Designing a minibinder against a DUF4404 protein

The target is a DUF4404 domain-containing protein from Chloroflexota, or possibly one domain of it: MDTGNLNKLLEQLQDEIRNTKVVDERGAELLRTLDDDIHTLLEKSTEYPDLVARTDFQRLEEAFYHFEATHPKLTVLISRLMESLNNVGI

The starting binder has 64 residues: MRKLTKAQVIKKIKMTKIIYKMQVRLIILEGERTGDEREMERQLRKARRKAIRKIKEVKKRLKP

The site is a helical surface of the target that mixes nonpolar residues (Phe57, Phe64, Val76, Met82) with acids (Glu61, Glu68, Glu83), then runs past Asn86 and Asn87 into a tail ending at Ile90. The binder lays its first helix along this surface, while its second helix approaches target Glu83 and Asn87.

All structures here are computed, and every binding outcome is inferred from them rather than measured. Each variant carries mutations in the binder and is compared with the reference, the best design so far.

What happens when the starting binder receives p.Ile19Leu and p.Leu29Ile? Predicted binding is weaker, and both are dropped. Ile29 sits closer against target Glu68 than leucine did. Leu19 still meets target Met82 and Glu83 but leaves Asn86, and binder Gln23 loses its hydrogen bond to Glu83. The different branching may disturb the helix's fit, though neither mutation can be blamed separately.

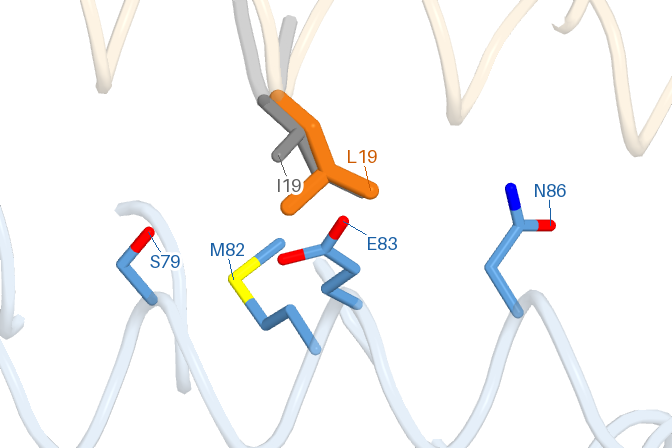
p.Ile19Leu near target Met82, Glu83 and Asn86, with the old side chain gray, the new one orange and target residues blue. Only one of the repeated predictions is pictured each time, with dashes for its possible hydrogen bonds; the discussion ignores those that don't recur across predictions.

How do p.Ile18Val and p.Arg25Asn fare together? Predicted binding is essentially unchanged, so the reference stays. Val18 rests on target Glu61 as isoleucine did. Asn25 replaces a salt bridge to target Glu68 with a hydrogen bond, suggesting that a neutral polar partner can serve this acid.

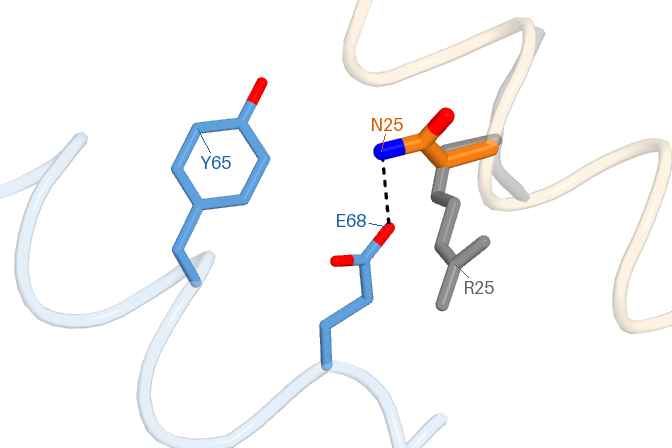
p.Arg25Asn with target Tyr65 and Glu68.

What does p.Leu29Arg do? Predicted binding is stronger, and this variant becomes the reference. Leucine only grazed target Glu68, whereas arginine hydrogen-bonds to its backbone and lies against Pro72. Binder Arg25 also settles onto target Tyr65. A long side chain with a hydrogen-bonding tip seems to suit this end of the site.

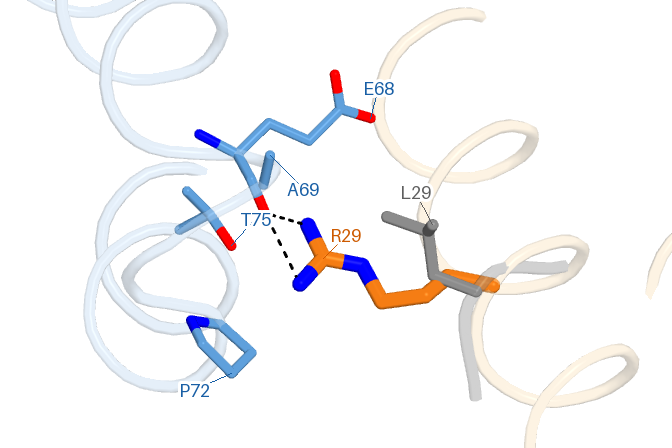
p.Leu29Arg with target Glu68, Pro72 and Thr75.

With Arg29 carried forward, what follows from p.Ile19Thr and p.Lys21Val? Predicted binding is greatly reduced, and the pair is discarded. Ile19 covered target Met82, Glu83 and Asn86, but threonine hardly reaches Met82. Val21 gives up lysine's faint contact with target Tyr65. The binder shifts, losing the hydrogen bonds from its Gln23 and Arg29. A polar group in the middle of the interface is a plausible cause, although the mutations are not separated.

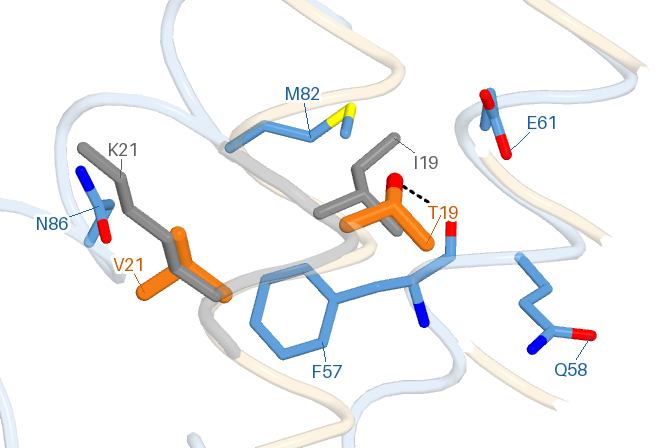
p.Ile19Thr and p.Lys21Val, with the old binder laid onto the new pose, near target Phe57, Glu61, Met82 and Asn86.

What about p.Leu26Val with p.Arg61Trp? Predicted binding stays level, and neither is kept. Val26 retains leucine's contacts with target Phe64 and Val76, and Trp61, in the second helix, lies on target Ile90 as arginine did. Both positions appear flexible about size.

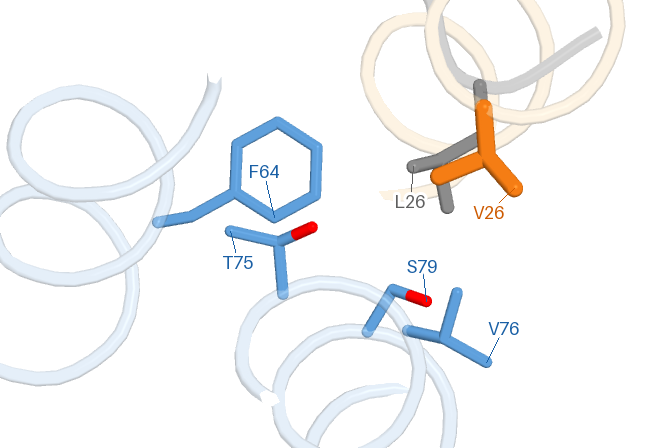
p.Leu26Val with target Phe64 and Val76.

How does the charge reversal p.Lys21Glu turn out? Predicted binding is about the same. Either side chain only brushes target Tyr65, so this peripheral position probably contributes little.

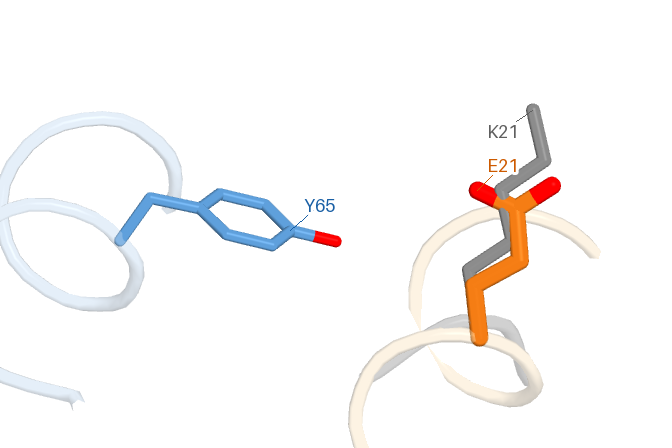
p.Lys21Glu beside target Tyr65.

What is the effect of p.Lys12Pro and p.Arg29Lys? They leave predicted binding much as it was. Pro12 stays against target Ile90 but cannot make lysine's hydrogen bond to the Asn86 backbone. Lys29 keeps the bond to the target Glu68 backbone while leaving Pro72. Proline often disrupts helices, yet no clear cost appears here.

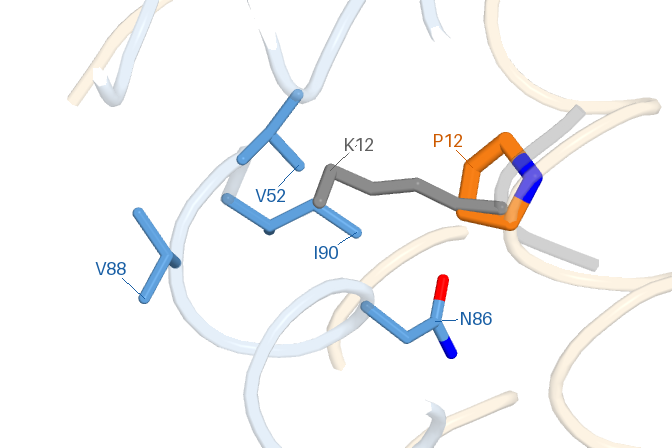
p.Lys12Pro with target Asn86, Val88 and Ile90.

And p.Lys12Ala alone? Predicted binding is unchanged. Alanine also touches target Ile90 and forgoes the bond to Asn86, which suggests that bond is dispensable.

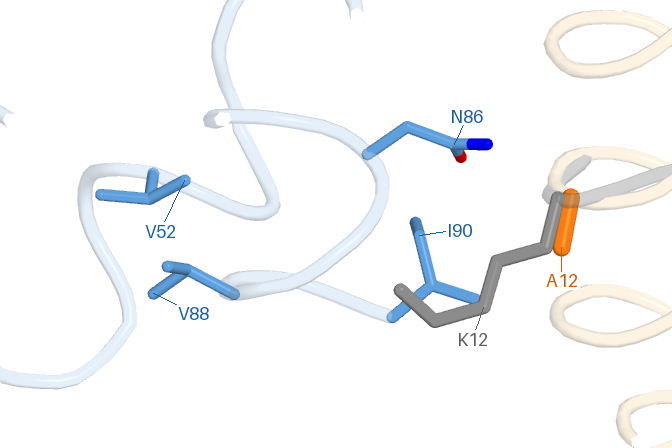
p.Lys12Ala with target Asn86, Val88 and Ile90.

What comes of p.Lys11Gly, one position earlier? It is expected neither to help nor to hurt. Lysine hydrogen-bonded to the backbone of target Ala53, and glycine makes no lasting contact. An exposed bond from a flexible side chain may be worth little, since water competes for it.

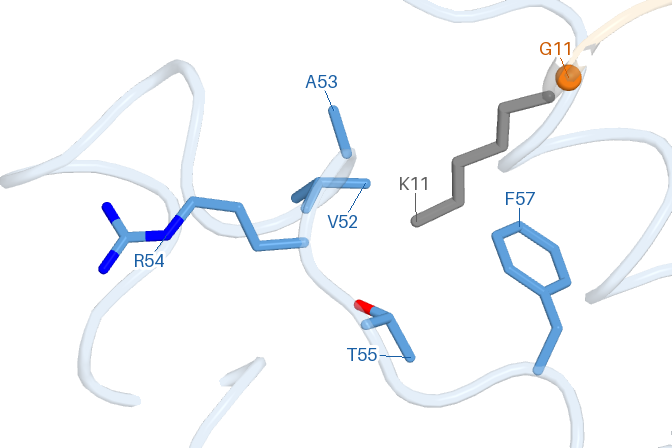
p.Lys11Gly near target Val52, Ala53 and Phe57.

How does the binder respond to p.Arg25Gln and p.Lys50Glu? Predicted binding is reduced, so the reference stands. Gln25 hydrogen-bonds to target Glu68 in place of a salt bridge, and Glu50 loses lysine's salt bridge to target Glu83. Binder Arg29 and Lys54 take over these acids but abandon their earlier hydrogen bonds. Since a neutral residue at 25 was tolerated before, repulsion between Glu50 and Glu83 is the likelier, though unproven, cause.

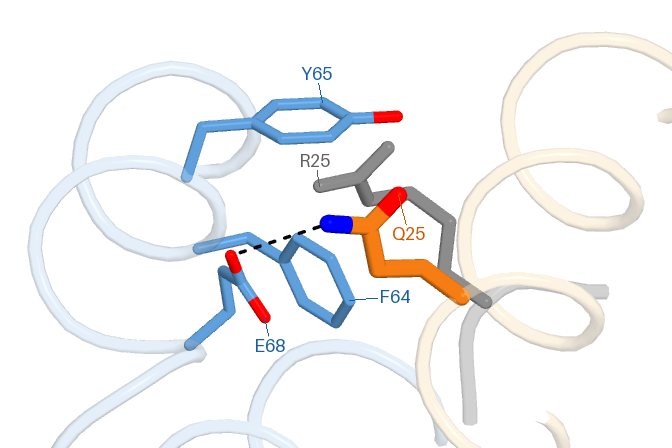
p.Arg25Gln with target Phe64, Tyr65 and Glu68.

What do p.Lys12Phe and p.Lys50Arg bring? The pair is expected to hurt binding and is set aside. Phe12 trades a hydrogen bond for packing against target Val52 and Asn86, while keeping Ile90. Arg50 preserves the salt bridge to target Glu83. Binder Met22 leaves target Tyr65, but that also happened harmlessly with Ala12, so the contacts offer no clear explanation.

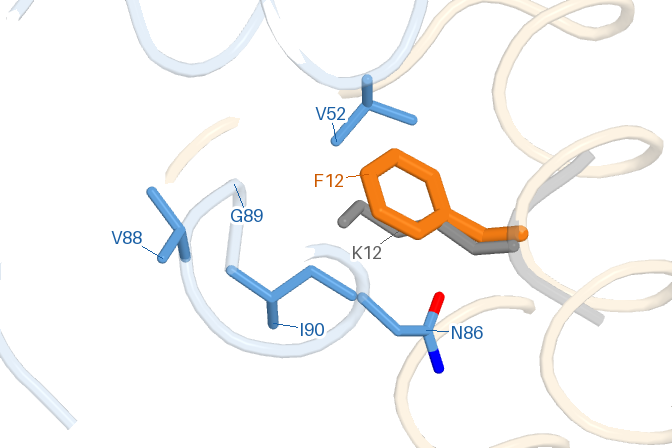
p.Lys12Phe with target Val52, Asn86 and Ile90.

How does p.Arg29Lys behave by itself? Predicted binding holds steady, and arginine stays. Lysine again bonds to the backbone of target Glu68 without resting on Pro72. The long, positively charged donor that both residues offer therefore seems more important than the proline contact.

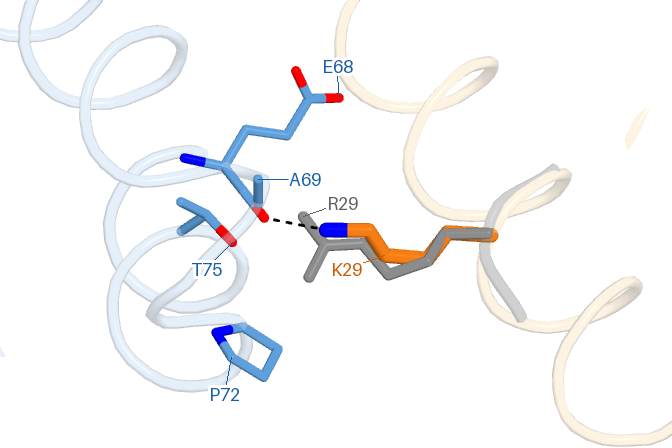
p.Arg29Lys with target Glu68 and Pro72.

What results from p.Leu26Ile and p.Lys54Phe? Predicted binding is improved, making this the new reference. Ile26 meets target Phe64 and Val76 just as leucine did. In the second helix, Phe54 exchanges a hydrogen bond to target Asn87 for packing across Asn86, Asn87 and Ile90, and binder Lys12 adds a backbone bond to Asn86. The flat ring may steady the target's tail, although the gain belongs to the pair.

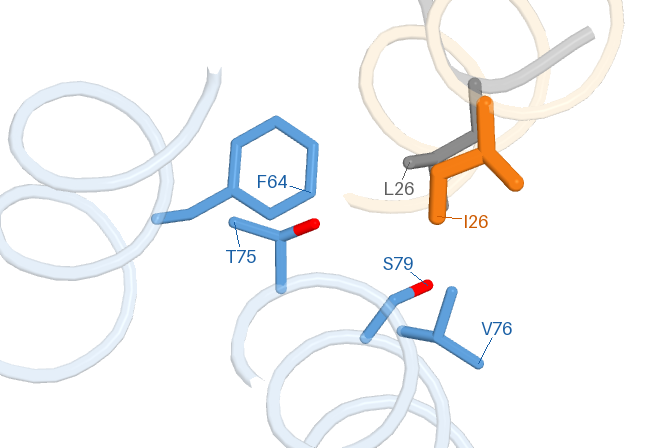
p.Leu26Ile with target Phe64 and Val76.

With Ile26, Arg29 and Phe54 in place, what does p.Lys12Tyr do? Predicted binding shows no real change. Tyrosine lies against target Val52, Asn86 and Ile90, replacing lysine's hydrogen bonds to Asn86 and Val88. The new packing may simply offset the lost bonds, and a ring is evidently acceptable here.

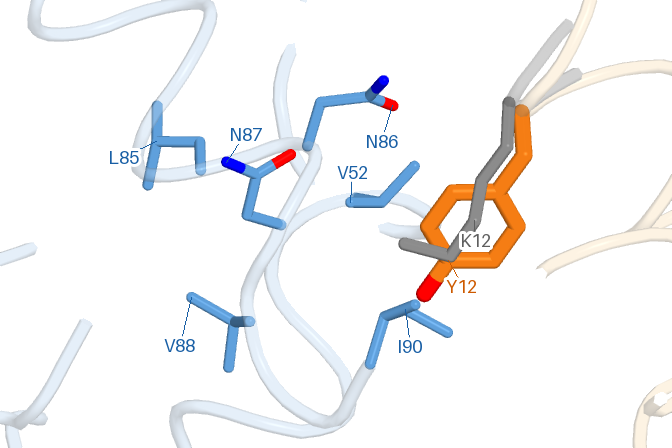
p.Lys12Tyr with target Val52, Asn86, Val88 and Ile90.

What if p.Ile19Leu is paired with p.Phe54Leu? Predicted binding is much weaker, and both are rejected. Leu19 keeps isoleucine's partners, but Leu54 has no stable contact where the ring covered target Asn86, Asn87 and Ile90. Hydrogen bonds from binder Lys12 and Thr16 to that region also disappear. This points to the lost ring, but Leu19 appeared in an earlier variant with weaker predicted binding and may share the blame.

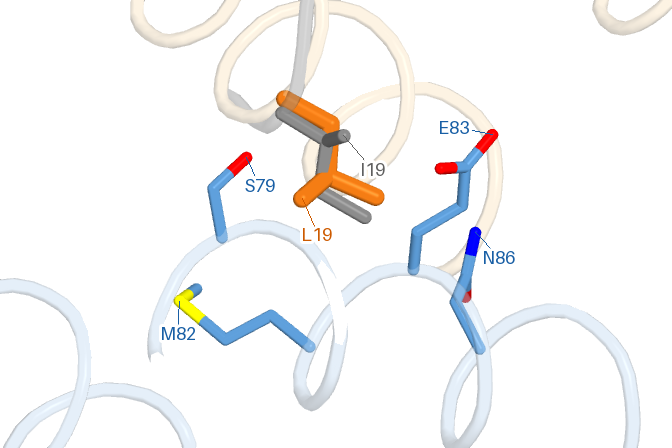
p.Ile19Leu with target Met82, Glu83 and Asn86.

Where does p.Ile19Val lead? Predicted binding is comparable, and isoleucine remains. Valine holds target Met82 and Glu83 but not Asn86, while binder Met15 picks up Met82 and Asn86. Valine and isoleucine are both nonpolar and branched next to the backbone, a combination that leucine and threonine lack and that this spot may prefer.

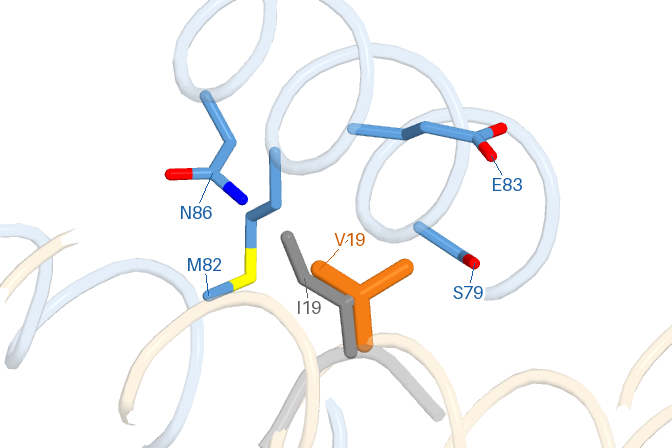
p.Ile19Val with target Met82, Glu83 and Asn86.

What happens with p.Met15Asn? There is no clear shift in predicted binding. Asparagine still touches target Phe57 and adds a hydrogen bond to Asn86, perhaps making up for its smaller nonpolar surface.

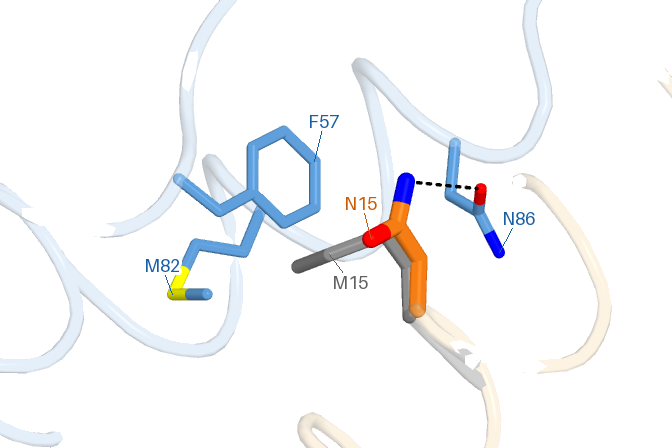
p.Met15Asn with target Phe57, Met82 and Asn86.

How do p.Phe54His and p.Arg61Leu compare with the reference? Predicted binding is similar. His54 leaves target Asn86 but touches Ile90 and hydrogen-bonds to Asn87. Leu61 stays on target Ile90 without arginine's bond to the Gly89 backbone. Alongside the Leu54 result, this suggests that a flat ring at 54 matters more than nonpolar character.

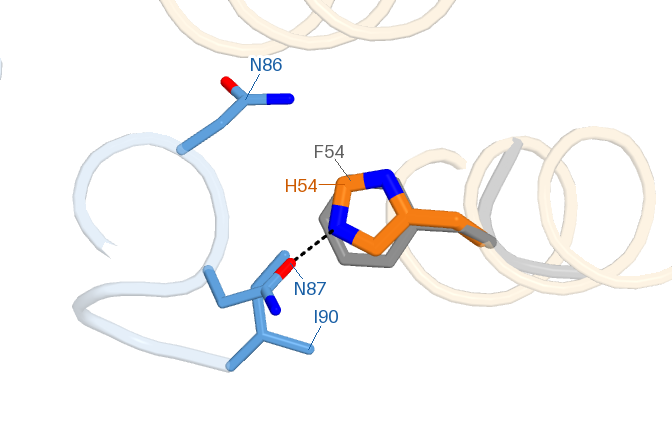
p.Phe54His with target Asn86, Asn87 and Ile90.

What does p.Met22Leu change? Predicted binding is about equal, so methionine stays. Leucine still meets target Phe64, Tyr65 and Met82 but leaves Glu61, which forms a salt bridge with binder Lys21 instead. Either nonpolar side chain appears to fill this patch.

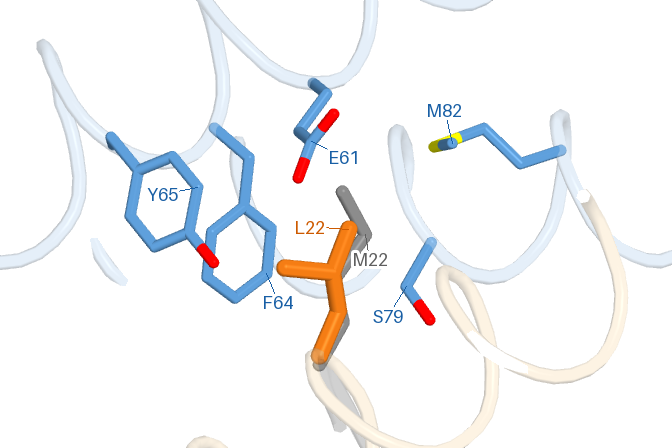
p.Met22Leu with target Glu61, Phe64, Tyr65 and Met82.

The best design overall carries p.Leu26Ile, p.Leu29Arg and p.Lys54Phe. Its predicted binding is far stronger than that of the starting binder, and its interface is modelled with confidence: MRKLTKAQVIKKIKMTKIIYKMQVRIIIREGERTGDEREMERQLRKARRKAIRFIKEVKKRLKP

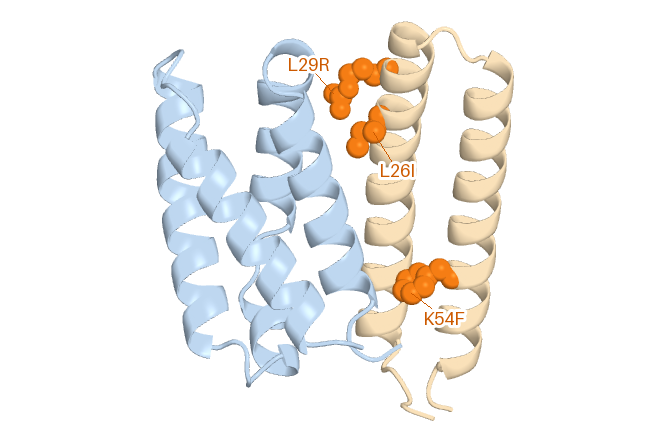
The final complex, with the target pale blue, the binder pale orange and side chains that differ from the start as orange spheres.

For this target, the predictions favor a nonpolar stripe along the binder's first helix: isoleucine or valine at 19 over target Met82, methionine or leucine at 22 against Phe64 and Tyr65, and a branched nonpolar residue at 26 against Phe64 and Val76. At one end, they favor arginine or lysine at 29 to reach the target Glu68 backbone. At the other, they favor a phenylalanine or histidine ring at 54 against target Asn87 and Ile90.

Around this core, the modelled interface has binder Thr16 bonding to target Asn86, binder Gln23 and Lys50 meeting target Glu83, and a hydrogen-bond donor at 25 facing target Glu68. Binder positions 11, 12, 15, 18, 21 and 61 look more tolerant. The predictions argue against leucine or threonine at 19, leucine at 54, an acid at 50, and Phe12 combined with Arg50, though each of these warnings comes from a paired mutation.